The target was a cytidyltransferase-like domain-containing protein.

Target sequence: MKYSMFVGRWQPLHKGHLWLINERLKEGKNVWLAIRDVKPDENNPWTAEEIEKMIHEGELKDLISDGRVVTSIIPDIESINYGRGVGYDIIEHIPPNEIGEISATSIRDQMRKDGKL

Starting minibinder: SNEELEIELYPDPDDPGTFLEFYILAVIITYVMLEKFGVDKMKLTIIDKDGKEVTVEGVTKKSLERALELLMEIAKKEDDITDAQLEKVVKALQ

Folding the sequences together gives this model.
């Protein structure tokens, strides 16, 4: 299984990005667009949710429907700084079809280590 | 069963974020992918600051944990990662 993951803000996705994505698709890779959930500002005017919607409604629409491209909103780096438990925040933002039974088992195991089960 | 998990990680070239932030996220997401697919080893390709691909074979949850610990130590002291520090992270992934 071969994945190419692009991590960024995509403000907005443009044809330069599309070229990079299509090159990975031509190599037989599935593409995962990770959208950083950062506060909008002058240089990044859209929320991560608005960007995800724009991507899903744009030129990648059919590729997303076919499962060749997947999007996910990823939490900001500051929420990641809390040690080995940080993976739980990331897991919550990955689409359910990507998390699966194995991810749920890892969450329960970590909760047992933390005394929450 | 014969198919290896391979992940390539690329930054959005327009993202004003640091490479340090990119590598921290990349390691965490790769760890989740290993958990999801239930594999012990995988092949990881990352991009250095010059855009050159660096491929690491035999990446495991343990090596990702080592790399993450190193990245977090760097993050306590620095805003970004140097080439020498990236080389240490790549070594930790092995």

All structures and effects on binding described here were computed predictions, not measurements.

In silico, the first candidate, with binder mutations Y10F, D12H and L25Q, had lower affinity than the starting design. Binder Y10 had lain against target F6 and R24, binder D12 had hydrogen-bonded to target W10 and H17, and binder L25 had rested on target R36, I77 and I80. The variant could not be placed reliably, and no single mutation could be blamed.

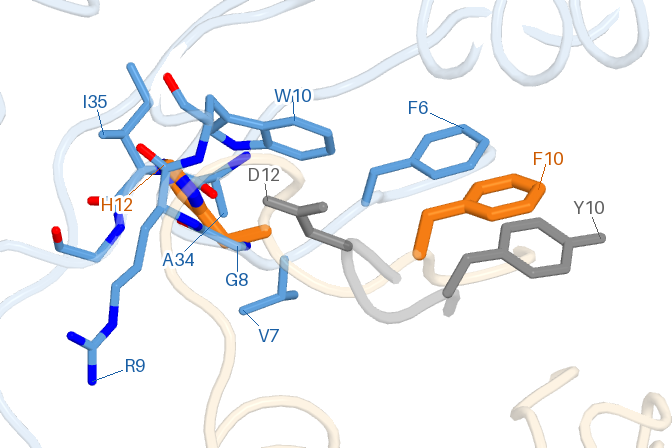
D12H and Y10F laid onto the earlier pose near target F6, V7 and W10, with old side chains gray, new ones orange and target residues blue. The close-ups each come from a single predicted structure, whose polar contacts are dashed; the text follows the consensus of the predictions, so the two can differ.

The modeled complex suggested that D12Y with L25V also loosened binding, again without a trustworthy pose. Tyrosine may have been too bulky for the aspartate's polar site, or valine too short to replace leucine against the target's isoleucines.

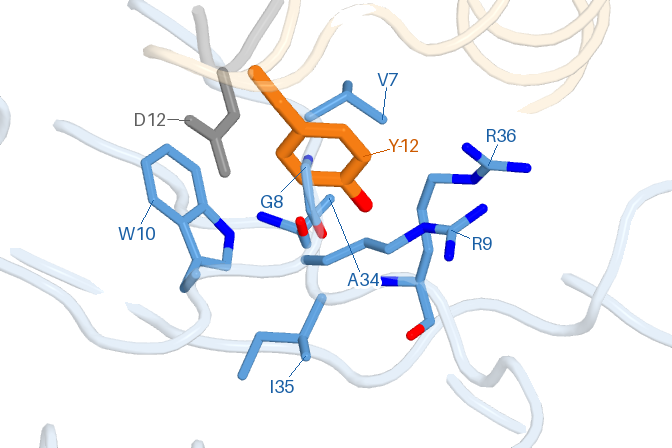
D12Y laid onto the earlier pose near target G8, R9 and W10.

The binder with D15Q was predicted to match the starting design and was not kept. Glutamine gave up salt bridges to target R9 and R36 but lay against R9 in a shifted pose, suggesting that those charge pairs contributed little overall.

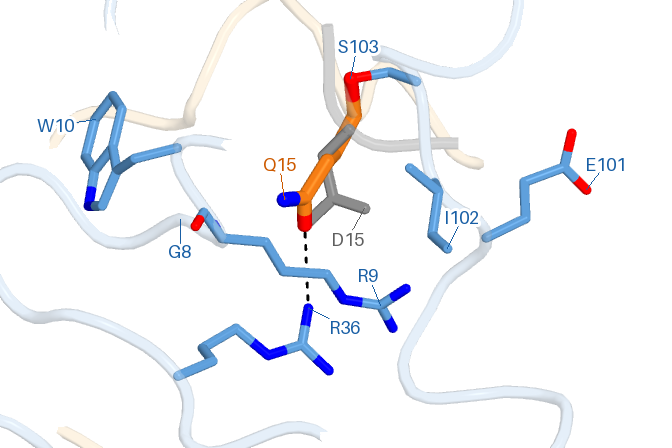
D15Q beside target G8, R9 and R36.

According to the prediction, E8Y made the binder worse at holding the target. From the binder's first strand, glutamate had hydrogen-bonded to target S4 and formed salt bridges with target R24 and K29. A neutral ring probably suited this basic patch poorly, although its placement was uncertain.

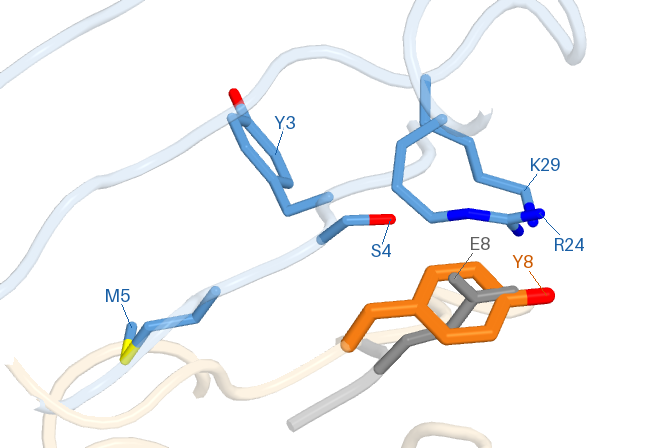
E8Y laid onto the earlier pose near target S4, R24 and K29.

Taken alone, I29A was expected to bind far more tightly, and this candidate became the best design so far. Alanine, in the binder's first helix, still touched target M5 and I74. The pose shifted, bringing binder L9 onto target V7 and binder K36 and F37 onto target W32. Isoleucine had probably propped the helix away from a better fit.

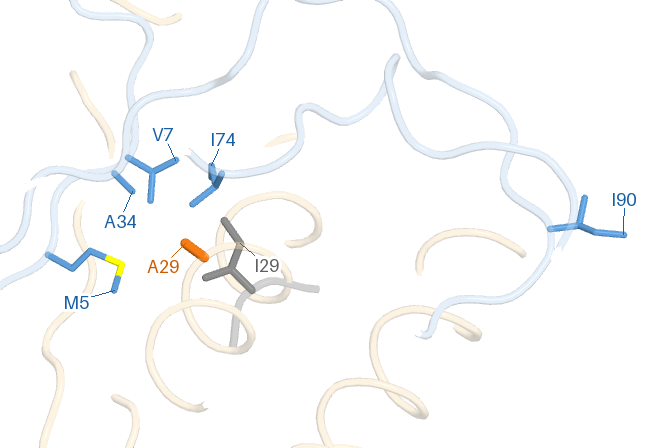
I29A among target M5, V7 and I74.

In silico, adding P13D and I28M lowered affinity sharply. Binder P13 had rested on target L20, whereas aspartate found no lasting partner. Binder I28 had fitted against target P75 and I80, whereas methionine only grazed P75 and I77. Either loss of nonpolar contact could have been responsible.

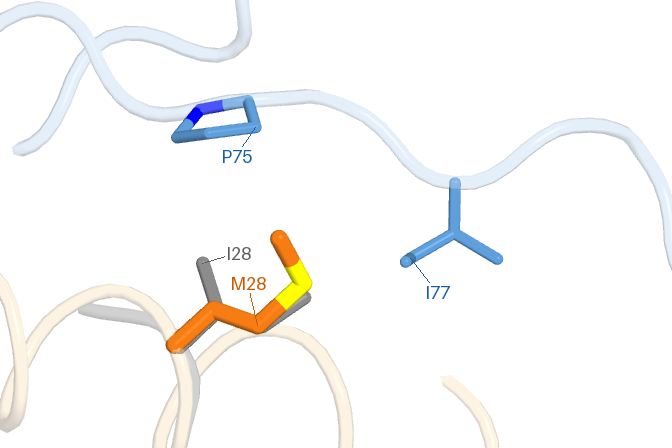
I28M near target P75 and I77, with the old binder laid onto the new pose.

The modeled complex suggested that Y10F, P16D and I24L together left binding unchanged, and they were set aside. Phenylalanine preserved the backbone hydrogen bonds to target M5 and V7 and the contacts with F6 and R24, so the hydroxyl seemed dispensable. Aspartate lost only a faint touch on target R9, and leucine made lighter contact with target I77.

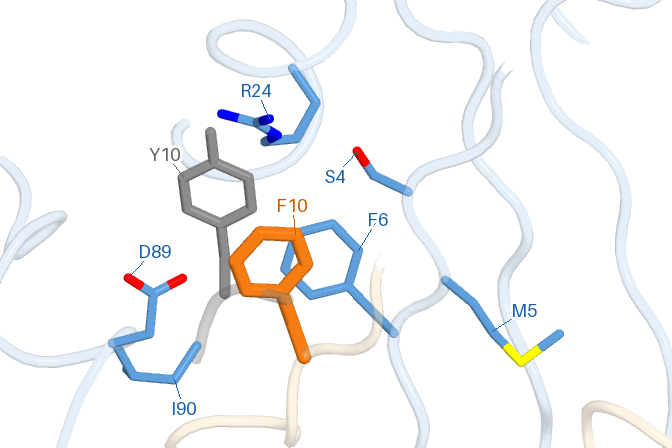
Y10F beside target S4, F6 and R24.

The binder with M33A was predicted to outbind the best design so far and replaced it. Methionine had reached from the first helix to target Y3, M5 and W32, while alanine touched only W32 in an adjusted pose. As one helical turn earlier, removing bulk may have let the helix settle more comfortably.

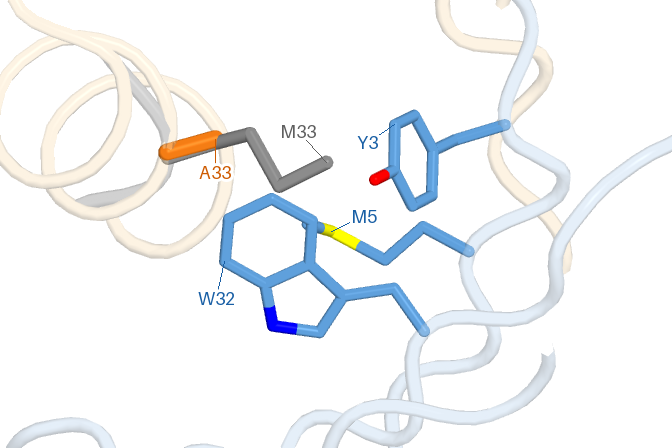
M33A facing target Y3, M5 and W32.

According to the prediction, I24Q made the binder worse at holding the target. Glutamine still lay against target I77, but the pose moved, and binder E21 lost both its contact with that residue and its salt bridge to target R36. A polar amide was plausibly a poorer partner for the target's isoleucine.

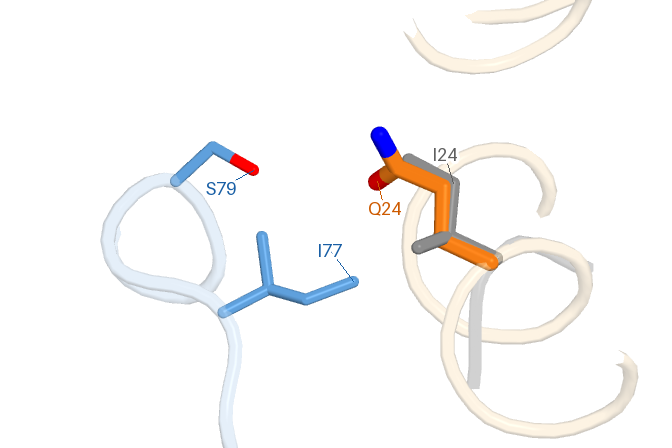
I24Q near target I77 and S79, with the old binder laid onto the new pose.

On its own, K36T was expected to bind about as tightly as the best design so far and was not retained. Threonine kept the contact with target W32 but lost lysine's hydrogen bond to target S72, which apparently mattered little.

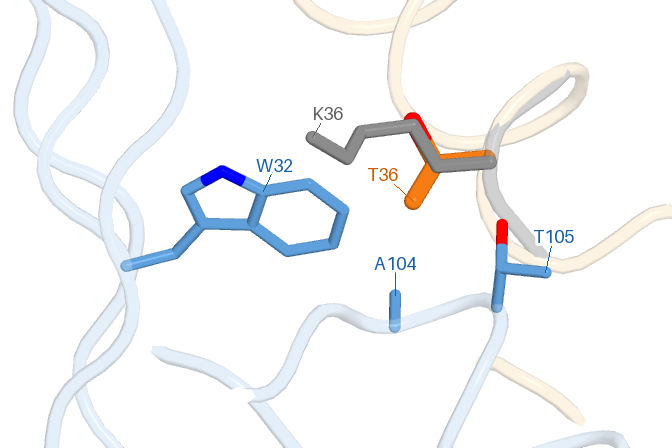
K36T near target W32, with the old binder laid onto the new pose.

In silico, L5V did not alter affinity, so leucine stayed. It had covered target M1 and Y3, whereas the shorter valine only brushed M1. Side-chain packing at this end of the binder's strand seemed of minor importance.

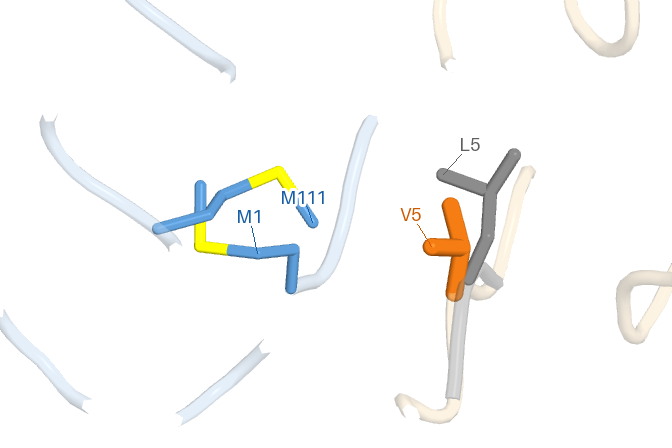
L5V near target M1, with the old binder laid onto the new pose.

The modeled complex suggested that P11Y with E21Y greatly loosened binding. Binder position 11 made only glancing contact before and after. At binder position 21, tyrosine still reached target R36 and I77, but a hydrogen bond replaced the salt bridge to R36. The lost charge, the added bulk or the loss of proline's rigidity could each have contributed.

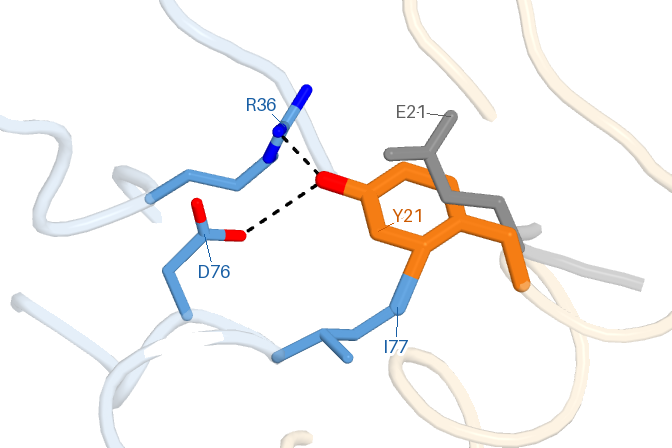
E21Y beside target R36 and I77.

The binder with G17M, I24Q and F37L was predicted to outbind the best design so far, and all three mutations were carried forward. Methionine lightly touched target V7 and R36 from a loop position that had lacked steady contact. Glutamine remained on target I77, and leucine kept target W32 while releasing M1 and Y3. Since I24Q alone had been unfavorable, the gain probably depended on one or both of its companions.

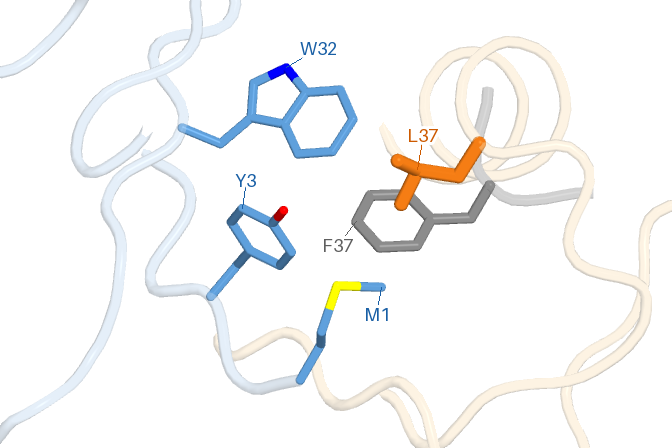
F37L near target M1, Y3 and W32.

According to the prediction, E65N made the binder no better or worse at holding the target, and it was dropped. Glutamate, in the second helix, had lain against target V86 and G87, while asparagine skimmed target D89, I91 and E92. Contacts gained and lost elsewhere in the shifted pose may have balanced.

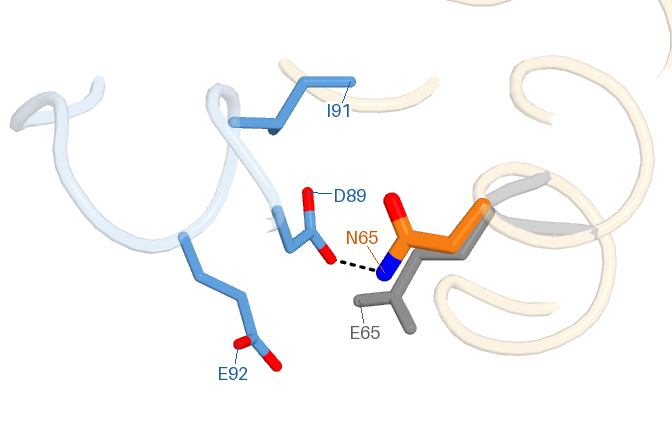
E65N near target D89, I91 and E92, with the old binder laid onto the new pose.

Taken together, L9A and L68M were expected to tighten binding, and this candidate became the best design so far. Binder L9 had pressed on target M5 and V7, whereas alanine scarcely reached M5. Binder L68 had met target V86 and I90, whereas methionine had no stable partner. As the pose shifted, binder E8 regained a hydrogen bond to target S4 and binder P13 reached target Y88. Better seating may have outweighed the lost contacts, but neither mutation was tested alone.

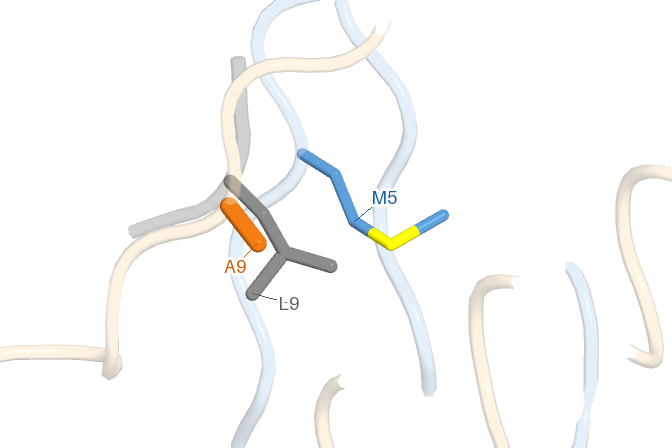
L9A near target M5, with the old binder laid onto the new pose.

In silico, A29V lowered affinity greatly and was rejected. Valine kept target M5 and I74 and added W32, but the pose moved and binder P13 left target Y88 and I91. Like the original isoleucine, a side chain branched near the backbone appeared too large for this site.

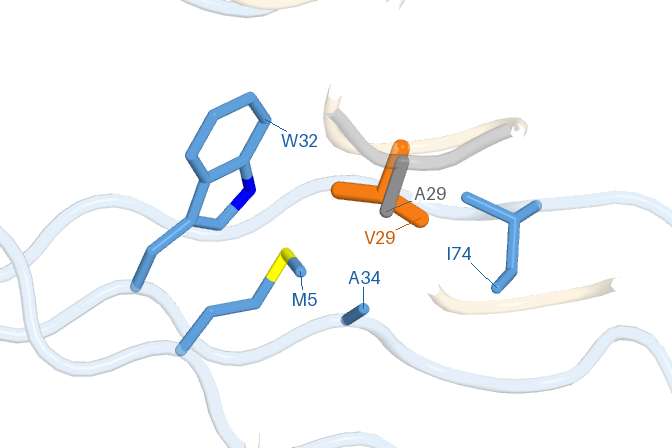
A29V among target M5, W32 and I74, with the old binder laid onto the new pose.

The best design overall carried L9A, G17M, I24Q, I29A, M33A, F37L and L68M. It was predicted to bind far better than the start, with a confidently modeled interface.

Final sequence: SNEELEIEAYPDPDDPMTFLEFYQLAVIATYVALEKLGVDKMKLTIIDKDGKEVTVEGVTKKSLERAMELLMEIAKKEDDITDAQLEKVVKALQ

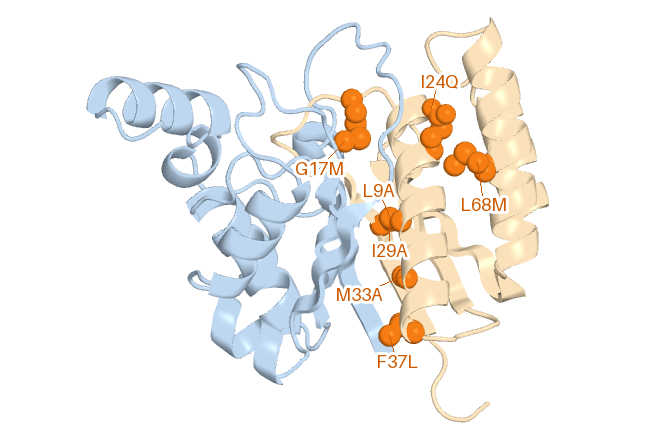
The final complex, with the target pale blue, the binder pale orange and side chains differing from the start as orange spheres.

The predictions favored a binder whose first strand paired, through the backbones of E6, E8 and Y10, with the target strand from M1 to V7. Glutamate suited binder position 8, opposite target K29, while either tyrosine or phenylalanine seemed acceptable at 10. In the following loop, binder D12 met target H17 and binder P13 lay on target L20. Along the helix, binder E21, L25 and I28 covered the surface around target I74 and I77. Replacing these five residues was unfavorable, though each was changed only in combination.

The clearest preference was for alanine at binder positions 29 and 33, facing target M5, I74 and W32. Smaller side chains at binder positions 9 and 37 also accompanied predicted gains, without being isolated. The changes to avoid were tyrosine at binder position 8, glutamine introduced alone at 24 and, above all, valine or isoleucine at 29.